The site addressed here, on a bacterial DUF5666 domain-containing protein, posed a problem of mixed chemistry. Its loops presented charged and polar groups around a proline, while neighbouring strands offered hydrophobic side chains and a short helix added further polar ones. An antibody Fv had to cover the nonpolar surface while replacing the hydrogen bonds that polar groups lose when water is displaced. All structures and effects on binding described below were computed rather than measured, and may be mistaken.

The target sequence was: MQRLTLFAAGLVLSTGALAHHGWSEYQSDKPLDLSGTIEQAGYEQPHGFVRLKTADNKTWLVVLAPPSRMESRGLAREMLKPGQRATVHGYPHRSKSDELRAENITIEGKKTELR

The starting Fv was: VH: EVQLVESGGGLVQPGGSLRLSCAASGFKNQNGNFHWVRQAPGKGLEWVASILPVLKKTYYADSVKGRFTISADTSKNTAYLQMNSLRAEDTAVYYCARREFSPGTSWAYWGQGTLVTVSS VL: DIQMTQSPSSLSASVGDRVTITCRASQSIGNYLAWYQQKPGKAPKLLIYSASKLASGVPSRFSGSRSGTDFTLTISSLQPEDFATYYCQQNYGLPFTFGQGTKVEIK

Computed backbone of the complex, before any changes:
Amino acid sequence: MQRLTLFAAGLVLSTGALAHHGWSEYQSDKPLDLSGTIEQAGYEQPHGFVRLKTADNKTWLVVLAPPSRMESRGLAREMLKPGQRATVHGYPHRSKSDELRAENITIEGKKTELR
Amino acid sequence: EVQLVESGGGLVQPGGSLRLSCAASGFKNQNGNFHWVRQAPGKGLEWVASILPVLKKTYYADSVKGRFTISADTSKNTAYLQMNSLRAEDTAVYYCARREFSPGTSWAYWGQGTLVTVSS
Amino acid sequence: DIQMTQSPSSLSASVGDRVTITCRASQSIGNYLAWYQQKPGKAPKLLIYSASKLASGVPSRFSGSRSGTDFTLTISSLQPEDFATYYCQQNYGLPFTFGQGTKVEIK
Repeated sequence: MQRLTLFAAGLVLSTGALAHHGWSEYQSDKPLDLSGTIEQAGYEQPHGFVRLKTADNKTWLVVLAPPSRMESRGLAREMLKPGQRATVHGYPHRSKSDELRAENITIEGKKTELR
Repeated sequence: EVQLVESGGGLVQPGGSLRLSCAASGFKNQNGNFHWVRQAPGKGLEWVASILPVLKKTYYADSVKGRFTISADTSKNTAYLQMNSLRAEDTAVYYCARREFSPGTSWAYWGQGTLVTVSS
Repeated sequence: DIQMTQSPSSLSASVGDRVTITCRASQSIGNYLAWYQQKPGKAPKLLIYSASKLASGVPSRFSGSRSGTDFTLTISSLQPEDFATYYCQQNYGLPFTFGQGTKVEIK
């Protein structure tokens, strides 16, 4: 069972404190894919974000990873510029209809894992 | 022109409460993050709390968790630190700090500090 | 928690001396390291961000470097106005932590 990778049953759950503090507010059973244009970005510890305008003219607040994780995975500050096209896979907030926490973000064909 | 101004410090008995304010002016970002750092007399710097108004997230040092509450009023570009159940070891100058727009994640702007003295 | 061990605790030097202050992180923090200067009765002032980048308006005699988890602040030619206490700070992860400080006294 251990070799088959799971567990404890479903336990393989979270990656420590950040998962503990950040993901419980989001609907992990209802993933969404959003594509749009970045209107604004934040790139400061302990969390980054983008405001992403989608084709239906809705602006989403997309919660990203800490800058330290984004940098180590190849997502630099300058890639998150206003006007940049991006695609995000993530989970909507349980109570906020315009907020999503990203599991990954794709810019110019490059996918960055954020979890 | 860019300024952070703390206020609300003073003398208080152990177990008492104080509310600190940090008013930001001249910043381009009205939704910027605020950080509180304290310095006990003759001692080093200790991070206390942070607020990320856009994400609506708050973080606390273990030494103050459960006793201190950070909040922000983005319409006034002002952060607050509500300090309850104060102890002698909370005696310090309290600074607020913010990141500059360009440089990494480091804090380029600091207020002048406000002194909190917790004494019988 | 990430501990920042700063050394020395204090030093005395003459105007014109090269001064070196070190800071060691208890784990890898990449370049998420800042240096601050603090004069008596004043707020800290950012000198160096991202381990080696000079903050706006800071004289070029200040420099920062990194080797693994060891970080160095260098003042190439100490000036009278450099009498101060210097702190390193990691902003890699919570809680954000500071070194204990290095007091630089001018002889």

Numbering is sequential along each chain, with no antibody scheme applied. Binder residues are marked heavy or light, and all others belong to the target. In the starting model, heavy CDR-H2 lay against Pro46, His47, Phe49 and Leu61, while heavy Asn33, His35 and Arg99 converged on Glu44. The light chain met Gln45 and the helical residues Pro67, Ser68 and Glu71. Each step was made on the running best and compared with it.

In our computational screen, the first step, heavy K56E/light N91T, was predicted to strengthen binding. Heavy Lys56 in CDR-H2 had only grazed target Lys96, whereas glutamate formed a salt bridge with it. Light residue 91 in CDR-L3 bonded to Gln45 through its backbone both before and after. The new charge pair was the likelier source of the gain, although neither substitution was tested alone. Both were carried forward.

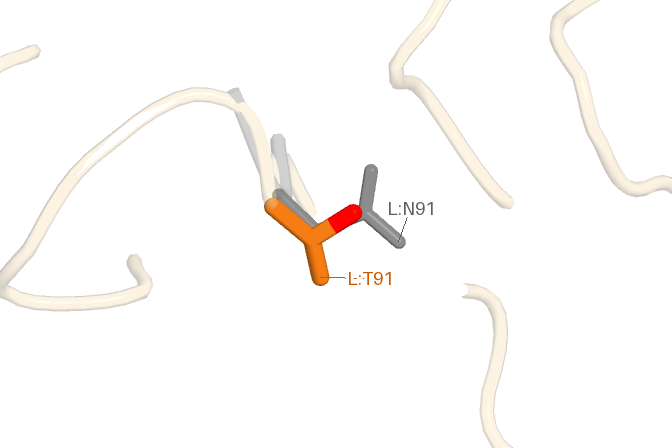
Light N91T, with no target residue near enough to be drawn; close-ups show the old side chain in gray, the new in orange and target residues in blue. These views use one predicted model apiece and draw its polar contacts as dashes; the text goes by what most predictions agree on, which may be fewer bonds.

Heavy L52Q/V54I, both in CDR-H2, seemed to help binding in the model. Heavy Leu52 had simply rested on Pro46, but glutamine also reached His47 and hydrogen-bonded to its backbone, as an amide can and a hydrocarbon cannot. Heavy Ile54 retained valine's contacts with Phe49 and Leu61. Nearby, heavy Asn33 gained a bond to the Gln45 backbone, while heavy His35 lost its bond to Glu44. The pair entered the running best.

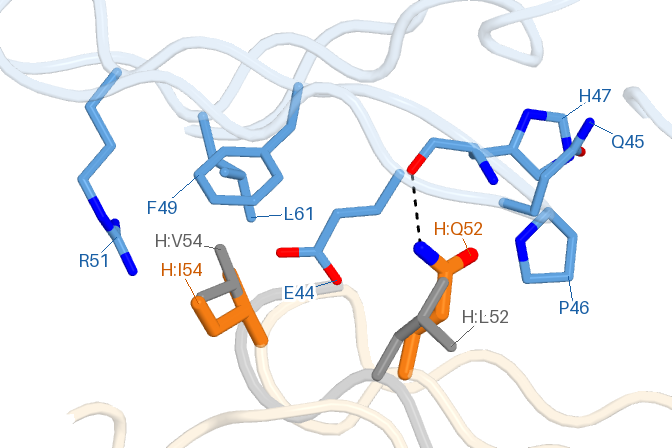
Heavy L52Q/V54I beside target Pro46, His47, Phe49 and Leu61.

Under the heavy N33H/light F96T variant, interaction with the target was predicted to be strongly disfavoured. Heavy Asn33 in CDR-H1 had bonded to Glu44 and the Gln45 backbone, and light Phe96 in CDR-L3 had lain against Gln45. No reliable pose emerged for the variant. A bulkier ring at one position and a lost ring at the other might each have disturbed the hold on this loop, and the pair was discarded.

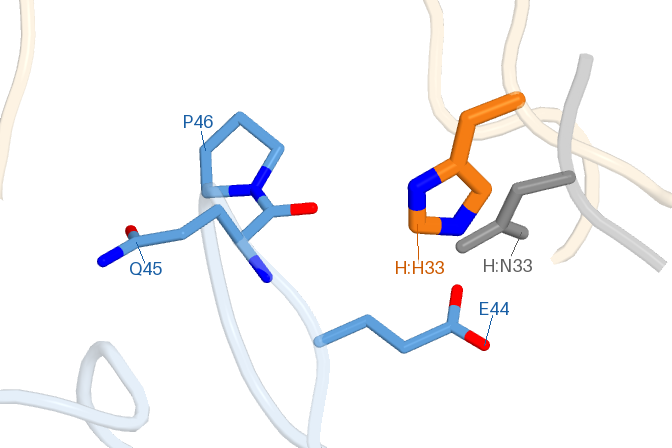
Heavy N33H beside target Glu44, Gln45 and Pro46.

The screen predicted that heavy K57E would weaken binding. This CDR-H2 lysine had formed a salt bridge with Glu25, hydrogen-bonded to Tyr26 and touched Val63. Glutamate exchanged these for a hydrogen bond to His47, and the pose shifted. The charge reversal accepted at heavy position 56 thus failed one residue along, presumably because the partner here was acidic. Lysine was retained.

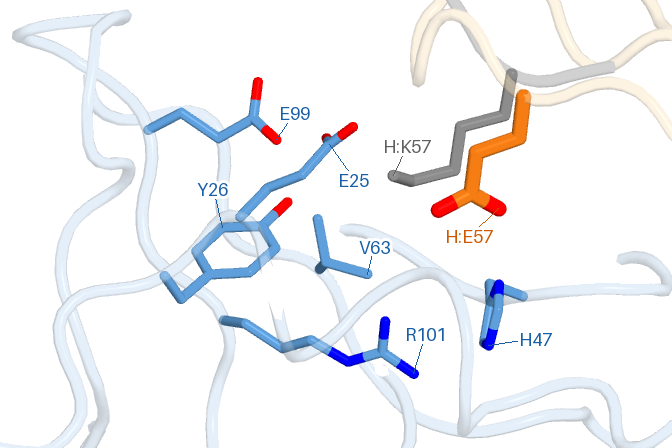
Heavy K57E among target Glu25, Tyr26, His47, Val63 and Arg101.

Heavy Y59R/light L94G appeared to hurt predicted binding severely. Heavy Tyr59 in CDR-H2 had covered Pro46 and His47, and light Leu94 in CDR-L3 had also pressed on Pro46. The variant could not be placed on the target with confidence and was dropped. Stripping nonpolar cover from the proline on both chains at once was a plausible cause.

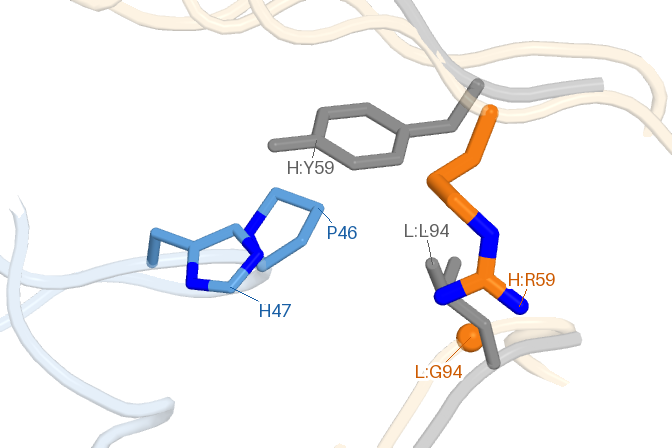
Heavy Y59R/light L94G near target Pro46 and His47, with the variant laid onto the earlier pose.

With heavy Y59F, the computed interaction was essentially unaffected. Phenylalanine lay on Pro46 and His47 as tyrosine had, although heavy Ile54 lost touch with Leu61. The ring therefore seemed to matter more than its hydroxyl. With no clear gain, the running best kept tyrosine.

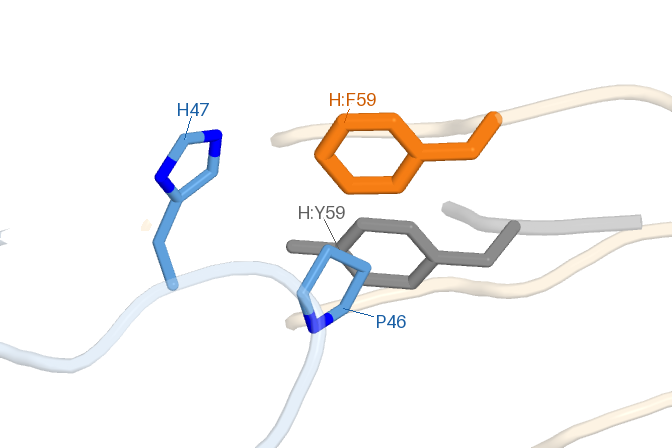
Heavy Y59F against target Pro46 and His47.

In the screen, heavy Y59K/light Y92F was predicted to weaken binding. Heavy Lys59 reached Pro46 but not His47. In CDR-L3, light Phe92 still touched Ser68 and bonded to Gln45 through its backbone, but the backbone bond to Ser68 was gone. The pose moved, drawing heavy Gln52 off His47 and heavy Lys57 off Val63. Either substitution could have been responsible, and neither was kept.

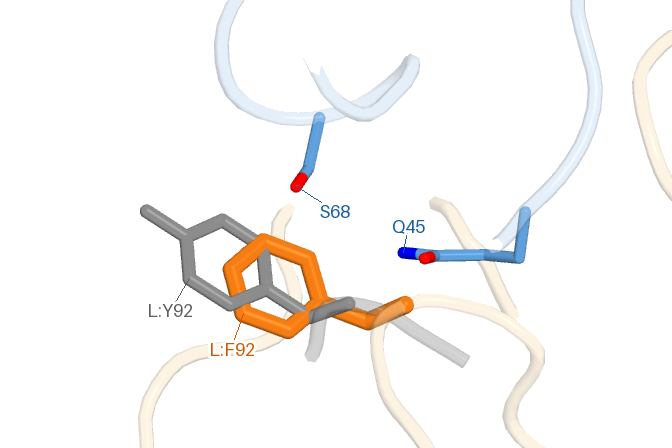
Light Y92F beside target Gln45 and Ser68.

Heavy Y59F/light Y32D seemed, by calculation, to hurt binding badly. Light Tyr32 in CDR-L1 had spanned Pro67, Ser68 and Glu71, hydrogen-bonding to the Pro67 backbone and to Glu71. The variant yielded no dependable pose and was set aside. Since heavy Y59F had been neutral alone, suspicion fell on the aspartate, which removed a broad ring and would have brought negative charge towards Glu71.

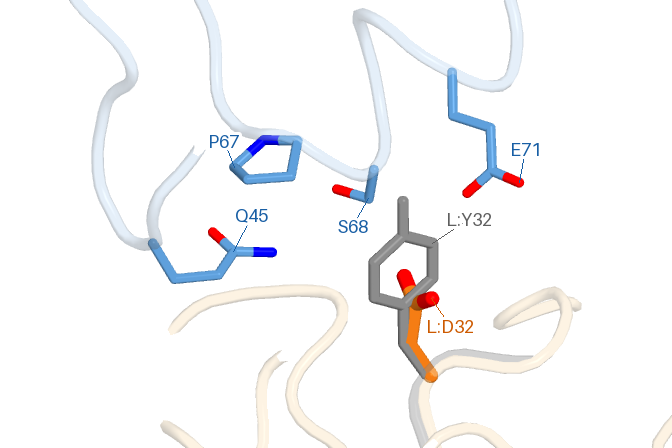
Light Y32D near target Gln45, Pro67, Ser68 and Glu71, with the variant laid onto the earlier pose.

Under heavy I54Q/Y59F, interaction was expected to be disfavoured. Heavy Phe59 again preserved the ring contacts, but heavy Gln54 touched only Phe49, where isoleucine had also reached Leu61. Heavy Leu55 lost Val63, and CDR-H3 lost contacts with Pro67 and Arg77. The glutamine was the probable cause, its polar amide being ill suited to a hydrophobic strand surface. The running best was unchanged.

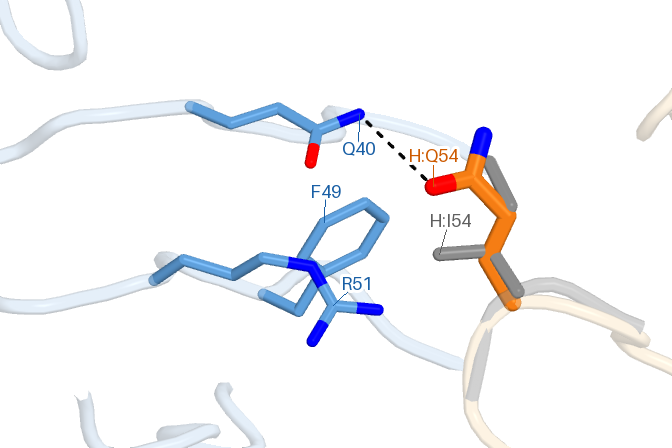
Heavy I54Q near target Gln40, Phe49 and Arg51, with the old binder laid onto the new pose.

Heavy N33D/L55Q was predicted in the screen to weaken binding greatly. Heavy Asn33 had bonded to Glu44 and the Gln45 backbone, while heavy Leu55 in CDR-H2 had nestled among Phe49, Leu61 and Val63. No trustworthy pose was found. Aspartate would have faced the like charge of Glu44, and glutamine would have put an amide into a nonpolar patch. These liabilities could not be separated, and both substitutions were rejected.

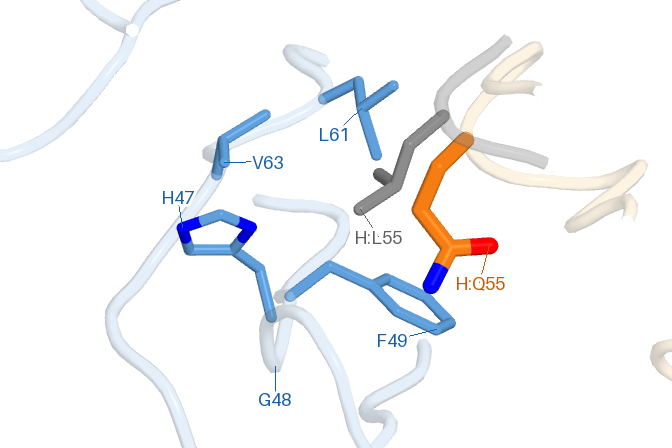
Heavy L55Q among target His47, Phe49, Leu61 and Val63.

Heavy E56I/Y59T appeared to do considerable harm to modelled binding. Heavy Ile56 barely reached Lys96, forfeiting the salt bridge, and the small heavy Thr59 met Pro46 but not His47. Heavy Gln52 also left His47, and heavy Leu55 left Phe49. Gains elsewhere, including a restored bond from heavy His35 to Glu44, evidently did not offset this loosening of CDR-H2. The pair was not adopted.

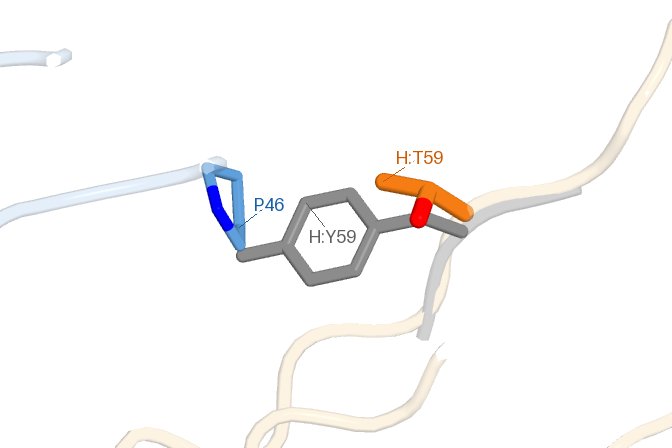
Heavy Y59T beside target Pro46, with the old binder laid onto the new pose.

With heavy Y59W, interaction with the target was predicted to be disfavoured. Tryptophan lay on Pro46 and His47 just as tyrosine had, so the contacts did not explain the loss. The larger indole may have fitted less comfortably than a six-membered ring. Tyrosine stayed.

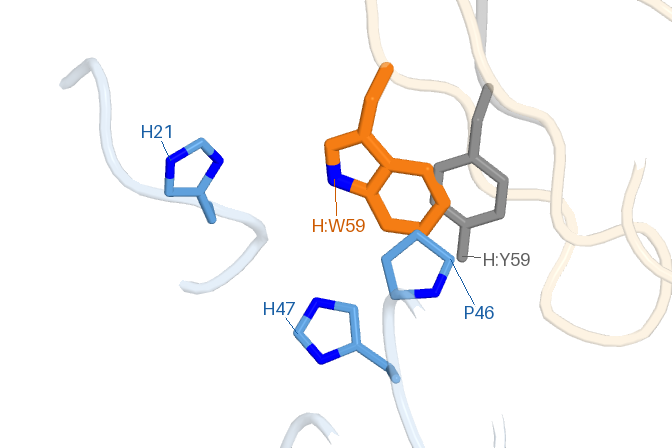
Heavy Y59W near target His21, Pro46 and His47.

Our screen predicted that light Y32W would strengthen binding greatly. Tryptophan gave up tyrosine's hydrogen bond to the Pro67 backbone, but still bonded to Glu71 and covered Pro67, Ser68 and Glu71, while extending to Tyr43 and Gln45. The indole probably succeeded by bridging helix and loop without sacrificing a hydrogen-bond donor. Light Phe96 also gained contact with Pro46, although heavy Asn33 lost its bond to the Gln45 backbone and heavy Gly104 its bond to Arg77. This variant became the running best.

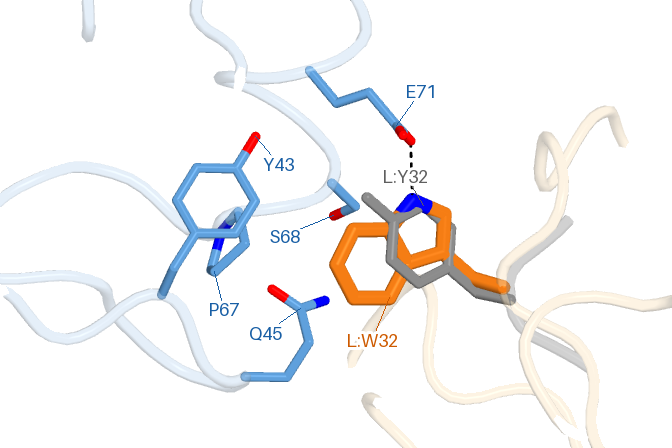
Light Y32W against target Tyr43, Gln45, Pro67, Ser68 and Glu71.

Heavy K57E/F101N seemed to hurt binding in the calculation. Heavy residue 101 in CDR-H3 made no lasting target contact in either form. Heavy Glu57 again traded the interactions with Glu25, Tyr26 and Val63 for a bond to His47. Lysine had sat close to the like charge of target Arg101, but relieving that repulsion apparently did not repay the loss. Neither substitution was kept.

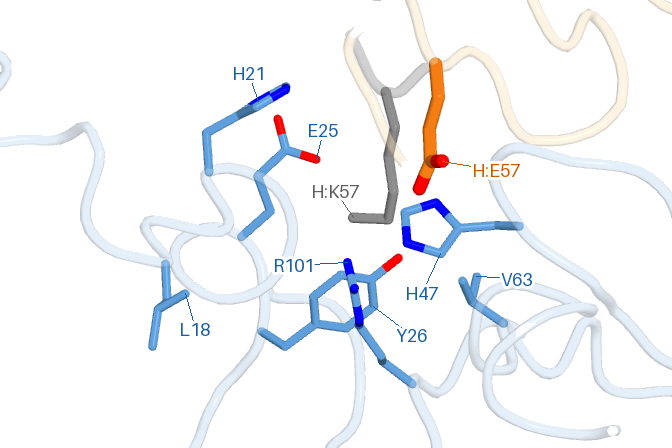
Heavy K57E near target Glu25, Tyr26, His47, Val63 and Arg101.

Under heavy K57E alone, now on the design carrying light Trp32, the predicted interaction was strongly disfavoured. The same lysine contacts were lost and the pose shifted, and new bonds from heavy Glu57 and Tyr59 to His47 did not compensate. The contacts left it unclear why the penalty was greater than with heavy F101N present. Lysine was again retained.

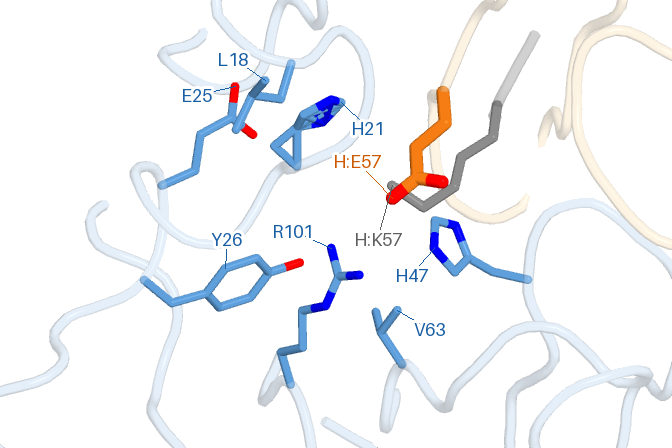
Heavy K57E with target His21, Glu25, Tyr26, His47 and Arg101.

In the screen, heavy T58N/R99M was predicted to leave binding about the same. Heavy residue 58 in CDR-H2 had no persistent target contact before or after. In CDR-H3, heavy Met99 still lay against Glu44, lacking both arginine's salt bridge to it and its unfavourable proximity to Arg77. The two electrostatic effects may have cancelled. The running best stood.

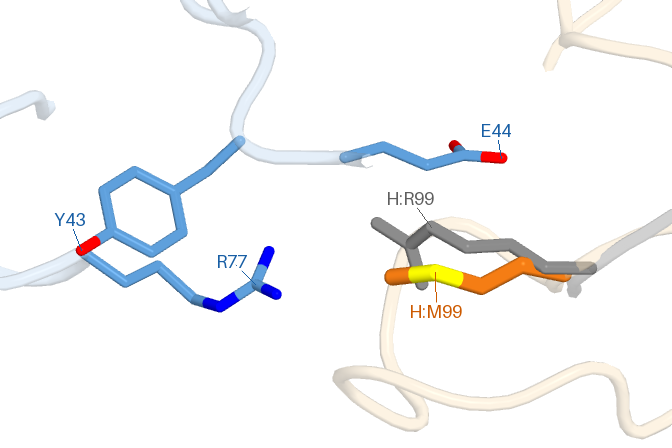
Heavy R99M near target Tyr43, Glu44 and Arg77.

Light Y92F/F96Y, both in CDR-L3, seemed to hurt predicted binding. Light Phe92 preserved the backbone bonds to Gln45 and Ser68 and still rested on Ser68. Light Tyr96, however, only brushed Gln45 and Pro46, against which phenylalanine had sat closely. The added hydroxyl may have displaced the ring, although light Y92F was never tested alone and could have contributed. The pair was discarded.

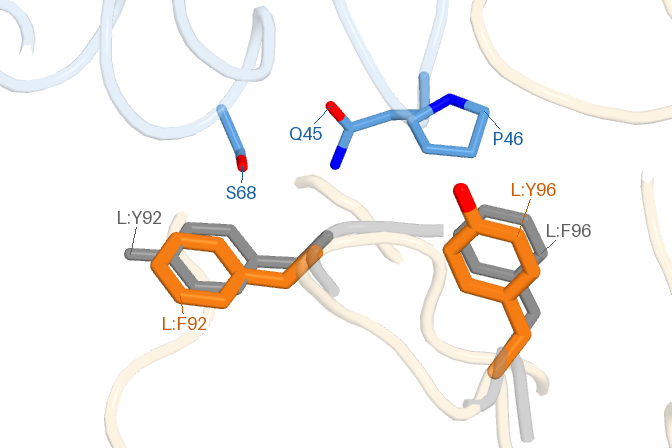
Light Y92F/F96Y beside target Gln45, Pro46 and Ser68.

The best design overall therefore carried heavy L52Q/V54I/K56E and light Y32W/N91T. It was predicted to bind far better than the starting Fv, with a confidently modelled interface.

Its sequence was: VH: EVQLVESGGGLVQPGGSLRLSCAASGFKNQNGNFHWVRQAPGKGLEWVASIQPILEKTYYADSVKGRFTISADTSKNTAYLQMNSLRAEDTAVYYCARREFSPGTSWAYWGQGTLVTVSS VL: DIQMTQSPSSLSASVGDRVTITCRASQSIGNWLAWYQQKPGKAPKLLIYSASKLASGVPSRFSGSRSGTDFTLTISSLQPEDFATYYCQQTYGLPFTFGQGTKVEIK

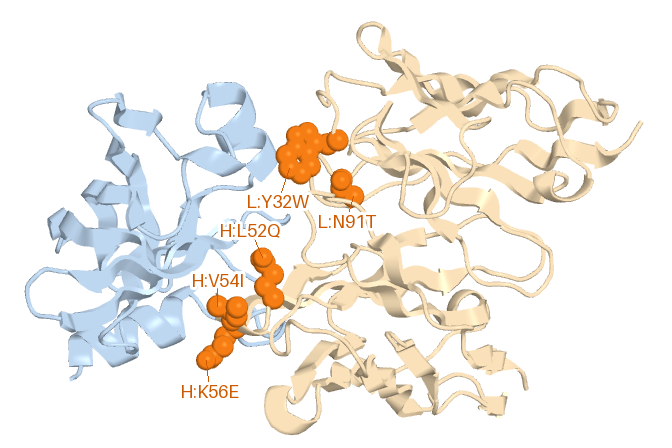
The final complex, with the target in pale blue, the binder in pale orange and side chains differing from the start as orange spheres.

Taken together, the predictions favoured a binder that enclosed the target loop from Glu44 to His47 with both chains. The clearest gain came from tryptophan at light 32, reaching from that loop to the helix and bonding to Glu71. Around Pro46 and His47, they favoured tyrosine or phenylalanine at heavy 59 and, on evidence from paired substitutions, glutamine at heavy 52, leucine at light 94 and phenylalanine at light 96. Similar evidence supported asparagine at heavy 33 beside Glu44 and aliphatic residues at heavy 54 and 55 over the Phe49, Leu61 and Val63 patch, while light 91 and 92 held Gln45 through their backbones. Charge was best matched locally, with glutamate at heavy 56 for Lys96 and lysine at heavy 57 for Glu25, whereas the salt bridge from heavy 99 appeared dispensable. The predictions argued against acidic side chains facing Glu25, Glu44 or Glu71, polar residues on the hydrophobic strands, and either removing or enlarging the ring at heavy 59.